Mutations at the interface of a nanobody and octopus profilin

The site on octopus profilin is a helical surface where aliphatic and aromatic side chains lie among charged ones. A binder has to shield the nonpolar groups from water without burying their charged neighbors unpaired. The binder here is a nanobody, with three variable loops (CDR1 to CDR3) on a conserved framework. Every structure and outcome is a computed view of the interface, not a laboratory measurement.

Target sequence: MENPLMILQEILMKTQHVQQAAIVDARSNMVKASSIGFTLDYEALANFQFAFKNPMLIRERGLEYNKMLYTVVRAEPDVVYAKLDKRGIVLVKTNTFIVVATYIEGMYPSVCVEAVERLADYLKFKNK

Starting nanobody: EVQLQESGGGLVQAGGSLRLSCAASGSISNIFSMGWYRQAPGKQREVVAVIFGESITDYVDSVKGRFTISRDNAKNTVYLQMNSLKPEDTAVYYCNVLYISSPFGYEWGKGTLVTVSS

Structure prediction before any mutation:
Amino acid sequence: MENPLMILQEILMKTQHVQQAAIVDARSNMVKASSIGFTLDYEALANFQFAFKNPMLIRERGLEYNKMLYTVVRAEPDVVYAKLDKRGIVLVKTNTFIVVATYIEGMYPSVCVEAVERLADYLKFKNK
Amino acid sequence: EVQLQESGGGLVQAGGSLRLSCAASGSISNIFSMGWYRQAPGKQREVVAVIFGESITDYVDSVKGRFTISRDNAKNTVYLQMNSLKPEDTAVYYCNVLYISSPFGYEWGKGTLVTVSS
């Protein structure tokens, strides 16, 4: 992928229903592209990896991000949707990447989810 | 609902050229991406080339330098100029568009066959 930040901007940020987003290497947790100011420390990325490996546990326990516990509304080995009040986190894993996006009050979760899934589909078609 | 009409496929000798077209018709307010994907027999569908927004392009490595994607915004049409064609380029080529609707439209064309003979 030659322009990961530009593609992230065109598919996710321009919807205006994604607060922050990143494309992360699924094996190394290296951030390949990120919206400005998005904090994805080691603990956050480790929790995301744990969620993909343990979807049943995360459905019961929730997903911790930035010292807050989000309620998991969907969890599968490659998809996690979690929410807390009017904000949420969308995670989709491909063979080589994790697409991370958040939304907040005033944003439509369905638009955020759809945008993330379309970006993930593109990556899957690139064998990534 | 958007409808996609692909054209330009056919049989061509190795080293030759083809130009694919895909016209999108219907109510389209904003296009996030337009592009070309291909599927050879027994293989998964793969990206060939996509334009994001007006000008951000991405290509699969095997076609870089040989294929050029472009679009005509006035006609909502995307083109794929395929030069220096190889037998391994043989596939059904599909147009895809992602656009704003309620809230998104994500549409595939029916495909056009490209056959490259030795």

Numbering is sequential along each chain, not by an antibody scheme, and all mutations are in the binder. In the starting design, the first lead, framework residues Y37, R45, V47 and W108 gather around target F125. CDR2 reaches target Y122 and the N-terminal helix, while CDR3 lies against target V111, E114, A115 and R118.

(1) With F52V+Y59N+Y106Q in place, the binder is predicted to underperform the starting design, which stays the lead. In CDR2, F52 covers target I7, E10, I11 and Y122, whereas the smaller valine reaches only I11 and Y122. N59 loses a backbone hydrogen bond to target K126, and Q106 in CDR3 leaves target R118. The pose shifts, taking binder Y37 and R45 off target F125. Lost aromatic surface is a plausible cause, though no single mutation can be blamed.

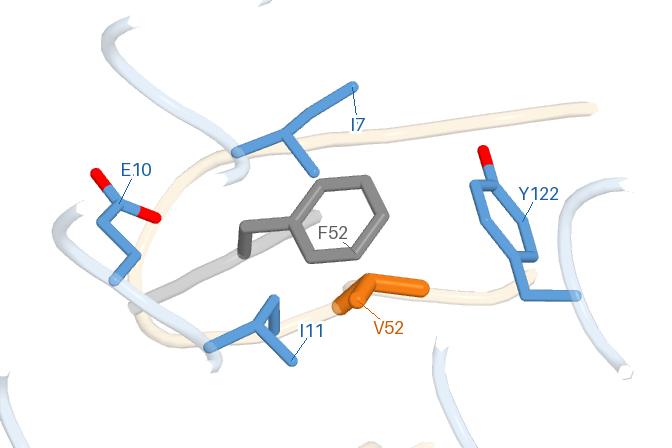
F52V beside target I7, E10, I11 and Y122, with the old side chain gray, the new one orange and target residues blue. Throughout, dashed lines are the polar contacts of just the one model drawn; the description keeps to bonds found in a majority of the models.

(2) After I56L+I100L+F104K, the binder is expected to hold the target more tightly than the current lead does, and all three mutations are carried forward. In CDR2, I56 touches target N3 and M6, while leucine lies along M6, I7 and E10. In CDR3, I100 has no steady partner, but L100 rests on target E114 and R118. K104 gives up the phenylalanine's contacts with target V111, E114 and A115 and only grazes R118. As the pose shifts, binder F32 moves from target T15 to R118, and binder N96 meets target F125. Leucine, branching farther from the backbone than isoleucine, may fit these helices better, but the contributions are not separated.

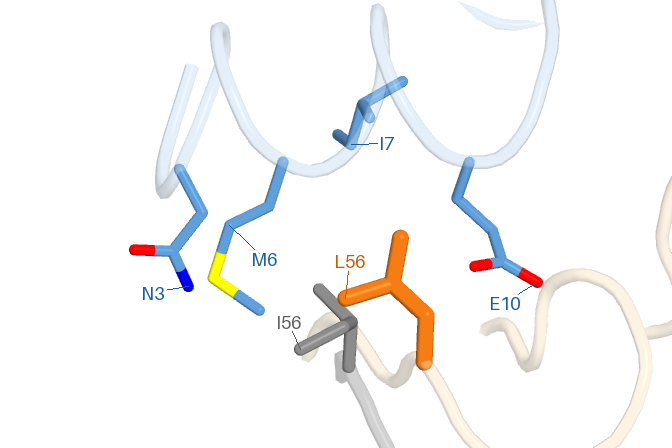
I56L beside target N3, M6, I7 and E10.

(3) Introducing S55R+L98F+K104P sharply lowers predicted binding relative to the current lead. L98 in CDR3 sits against target R118, Y122 and F125; in a shifted pose, F98 meets E114, A115 and R118 instead. P104 picks up target V111 and E114, and position 55 has no steady contact before or after. The ring may be too bulky for the leucine's place, although proline could also reshape the loop.

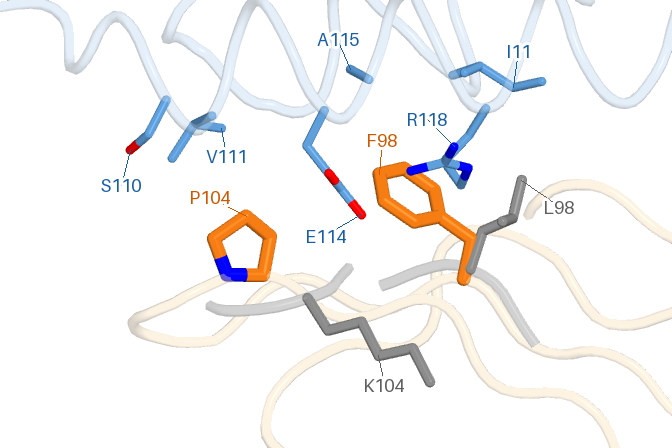
L98F+K104P near target V111, E114, A115 and R118, with the old binder laid onto the new pose.

(4) With F32W+L56K+L98E, the binder is predicted to rank far below the current lead. No reliable pose emerges, so only the old contacts are informative. F32 in CDR1 lies against target I11, R118 and L119, and both leucines cover largely nonpolar surface. Burying new charges there is probably costly, and tryptophan may crowd its site.

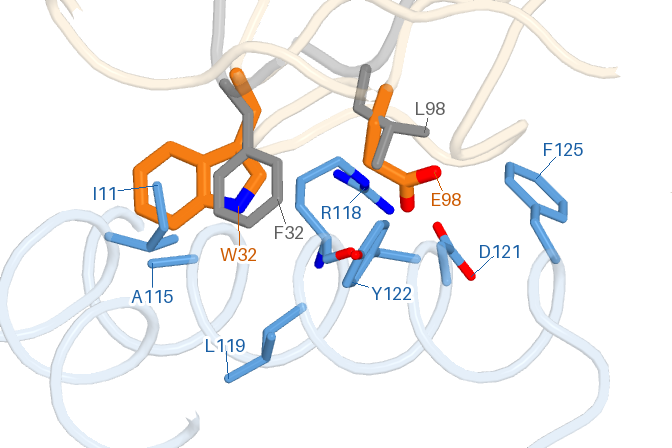
F32W+L98E overlaid on the earlier pose, near target I11, R118, L119, Y122 and F125.

(5) With L100Q+G105E+Y106W in place, the modelled binder falls far short of the current lead and cannot be placed with confidence. In the lead, L100 rests on target E114 and R118, G105 brushes R118, and Y106 contacts target F125. Glutamine may cover the target's side-chain carbons less well than leucine, and replacing glycine may restrict CDR3.

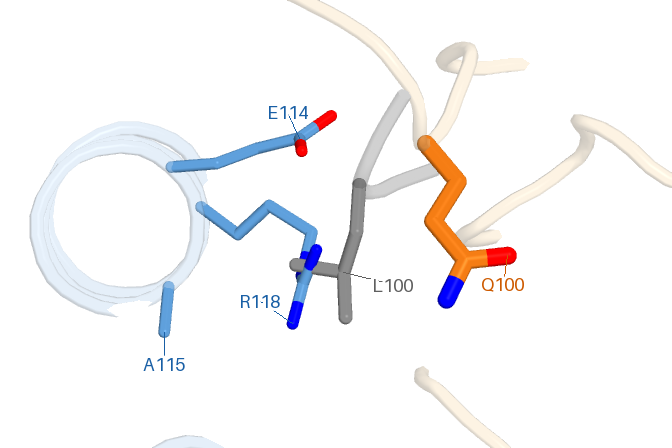
L100Q beside target E114, A115 and R118.

(6) After F32T+N96L, the predicted hold on the target is much looser than the current lead's, and the pose is uncertain. Threonine is probably too short to span target I11, R118 and L119 as F32 does. Leucine might seem a good partner for target F125, which binder N96 touches, but its own effect is unresolved.

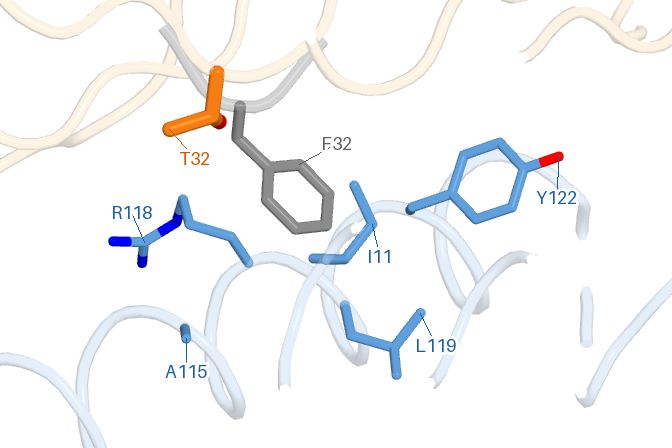
F32T overlaid on the earlier pose, near target I11, R118, L119 and Y122.

(7) Introducing D58E+Y99F+L100R greatly reduces computed binding and leaves no dependable pose. In the current lead, D58 forms a hydrogen bond with target Y122 and a salt bridge with K126; glutamate keeps the charge, but its extra length may spoil that geometry. Arginine at position 100 could pair with target E114, yet also risks repulsion from R118. Binder Y99 only skims that target arginine.

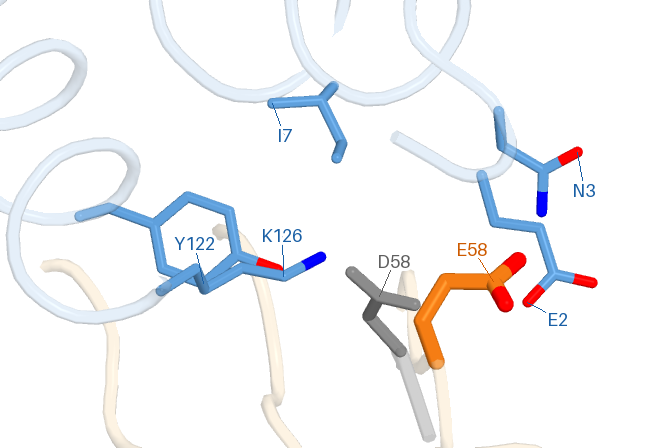
D58E overlaid on the earlier pose, near target E2, Y122 and K126.

(8) With F52Y+L56I+G105L, the binder is expected to rank well below the current lead. Its position on the target is unresolved. Tyrosine adds a hydroxyl to the ring that meets target I11 and Y122, isoleucine replaces the leucine along target M6, I7 and E10, and L105 adds bulk near target R118. Any of these could disturb a close fit.

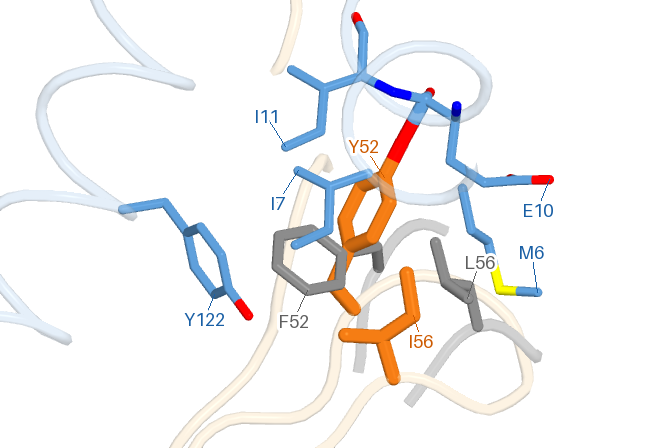
F52Y+L56I beside target M6, I7, E10, I11 and Y122.

(9) With L98F+Y106T in place, the binder is predicted to trail the current lead by a wide margin. In a different pose, F98 contacts target V111, E114, A115 and R118, abandoning Y122 and F125. T106 also leaves target F125, touching E114 and hydrogen bonding to R118. These new contacts apparently do not compensate for the departure of both residues from the target's aromatic patch.

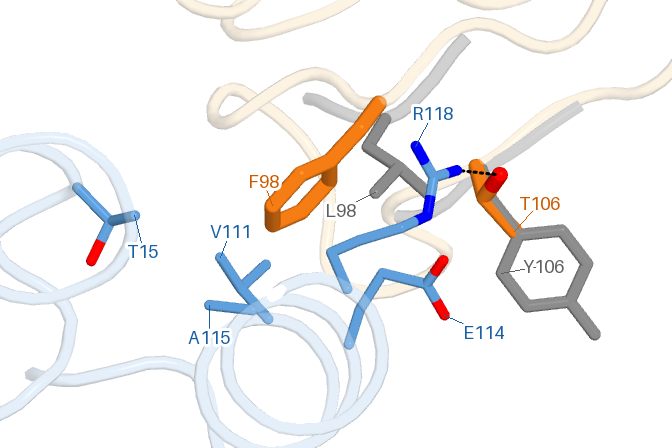
L98F+Y106T near target V111, E114, A115 and R118, with the old binder laid onto the new pose.

(10) After S55R+L98F, the modelled binder holds the target far more loosely than the current lead does, with no trustworthy pose. S55 has no steady target partner, whereas L98 sits among target R118, Y122 and F125. Together with designs 3 and 9, this makes L98F the likelier cause.

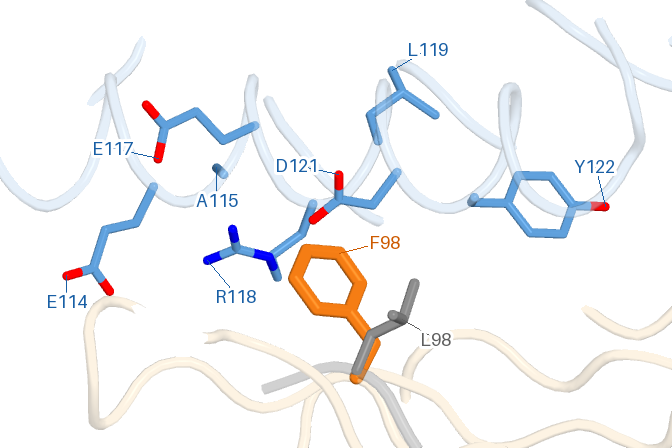
L98F overlaid on the earlier pose, near target R118, L119, D121 and Y122.

(11) Introducing F52I+L100I+Y106R lowers predicted binding steeply, and no clear pose is found. The mutations remove the current lead's rings from target I11 and Y122 (binder F52) and from target F125 (binder Y106). Position 100 also reverts to isoleucine, which makes no steady contact in the starting design. Poorer nonpolar packing may account for the loss.

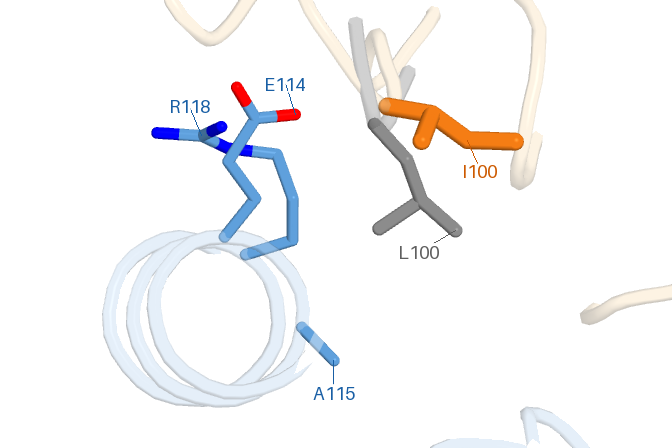
L100I overlaid on the earlier pose, near target E114, A115 and R118.

(12) With G53R+L100R, the binder's computed rank is far below the current lead's, and its placement is unreliable. G53 has no steady target contact, but glycine may permit a CDR2 turn that arginine disfavors. As in design 7, L100R puts a positive charge where leucine meets target R118, which may be unfavorable despite the nearby E114.

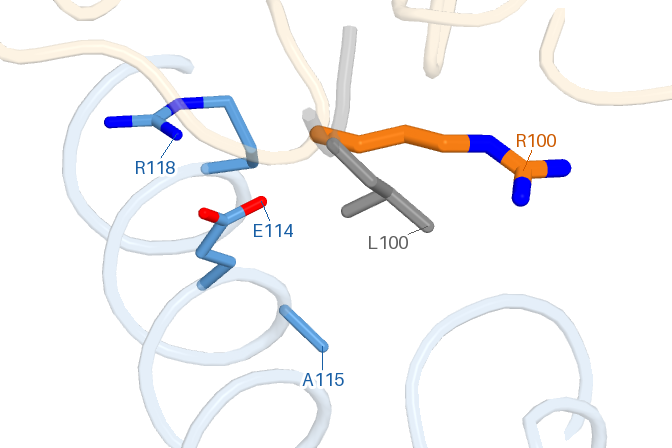
L100R overlaid on the earlier pose, near target E114, A115 and R118.

(13) With V50T+Y59W+L100K in place, the binder is expected to underperform the current lead severely. No convincing pose results. Threonine introduces a hydroxyl where V50 touches target Y122, and tryptophan enlarges a residue that only grazes target E2. Lysine joins glutamine, arginine and isoleucine as replacements for L100 in much weaker predictions. This suggests that both shape and nonpolar character matter there, although none is tested alone.

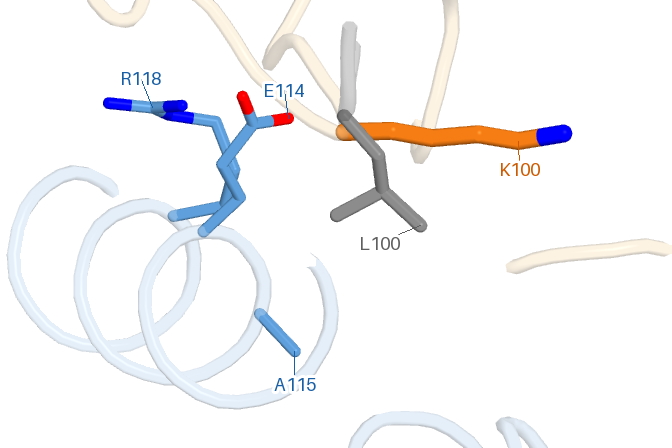
L100K overlaid on the earlier pose, near target E114, A115 and R118.

(14) After F52N+L98F+Y99F, the binder is predicted to hold the target about as tightly as the current lead, which is retained. The pose, however, is different. N52 leaves target I11 and Y122 and hydrogen bonds to the backbone of target R27, F98 moves to target A46 and Q49, and F99 has no steady partner. Because another surface is involved, the tie does not show that the original site accepts these mutations.

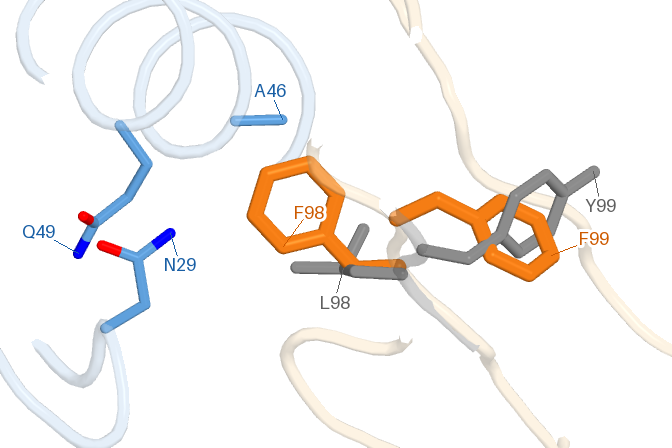
L98F+Y99F near target N29, A46 and Q49, with the old binder laid onto the new pose.

(15) Introducing S55R+S101G raises predicted binding, and this design becomes the current lead. R55, like the serine before it, makes no steady target contact, and G101 keeps the backbone hydrogen bond that S101 makes to target E114. The contacts therefore do not explain the gain. Glycine may ease the CDR3 backbone, or arginine may act through longer-range attraction. The tolerance of S55R here further implicates L98F in design 10.

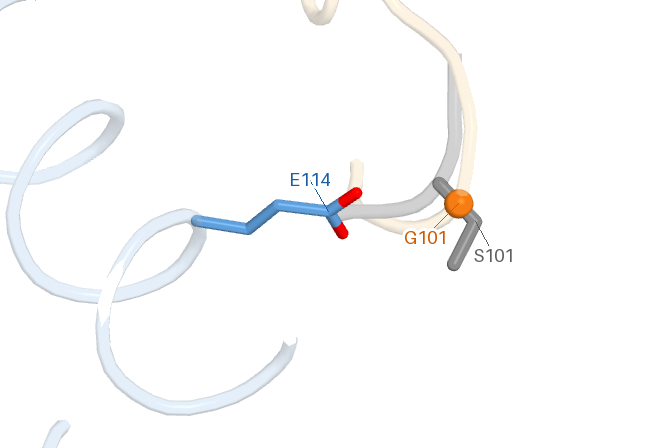
S101G beside target E114.

(16) With L98F+Y99F+Y106T, the binder is predicted to rank far below the current lead and has no well-defined pose. Y99 makes only glancing contact with target R118, but L98 and Y106 both cover target F125. As in design 9, enlarging the leucine while shrinking Y106 probably disrupts that packing.

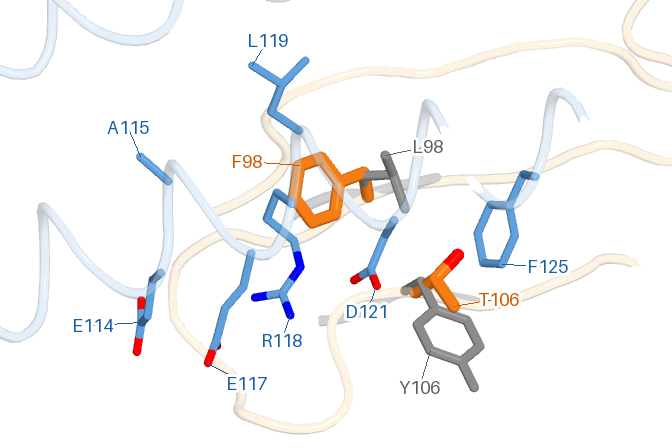
L98F+Y106T overlaid on the earlier pose, near target E114, R118, D121 and F125.

(17) With T57I+L98F+Y99L in place, the modelled binder falls far behind the current lead, and its pose cannot be assigned reliably. T57 has no steady target contact and Y99 scarcely reaches target R118. Disturbance of the L98 contacts with target R118, Y122 and F125 is the simplest explanation, though changes in loop shape remain possible.

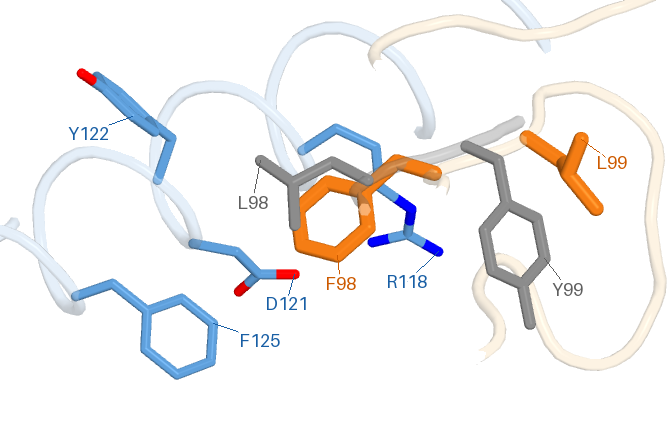
L98F+Y99L beside target R118, D121, Y122 and F125.

The best design overall is design 15, which carries S55R+I56L+I100L+S101G+F104K. Its predicted binding is far better than that of the starting nanobody, and its modelled interface is moderately confident.

Final sequence: EVQLQESGGGLVQAGGSLRLSCAASGSISNIFSMGWYRQAPGKQREVVAVIFGERLTDYVDSVKGRFTISRDNAKNTVYLQMNSLKPEDTAVYYCNVLYLGSPKGYEWGKGTLVTVSS

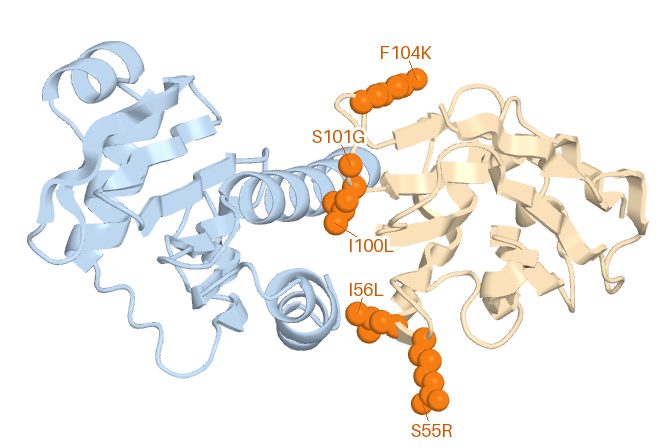
The final complex, with the target pale blue, the binder pale orange and side chains that differ from the start as orange spheres.

The predictions favor a binder that covers target Y122 and F125 with closely fitting, mostly nonpolar side chains. Binder V50 and F52 meet the tyrosine, binder Y37, N96, Y106 and W108 surround the phenylalanine, and L98 bridges both. Phenylalanine at position 32 extends this surface to target I11, R118 and L119. Leucine is favored at position 56, along the target's N-terminal helix, and at position 100, against target E114. Polar contacts complete the interface: binder D58 with target Y122 and K126, binder K64 with target E2, and the G101 backbone with target E114. R55 and G101 are favored as a pair, for reasons the contacts leave open.

At this site, the predictions disfavor phenylalanine or glutamate at position 98, charged, polar or beta-branched replacements at positions 56 and 100, and removal or enlargement of the rings at positions 32, 52 and 106. Each of these preferences is inferred from mutations made in combination.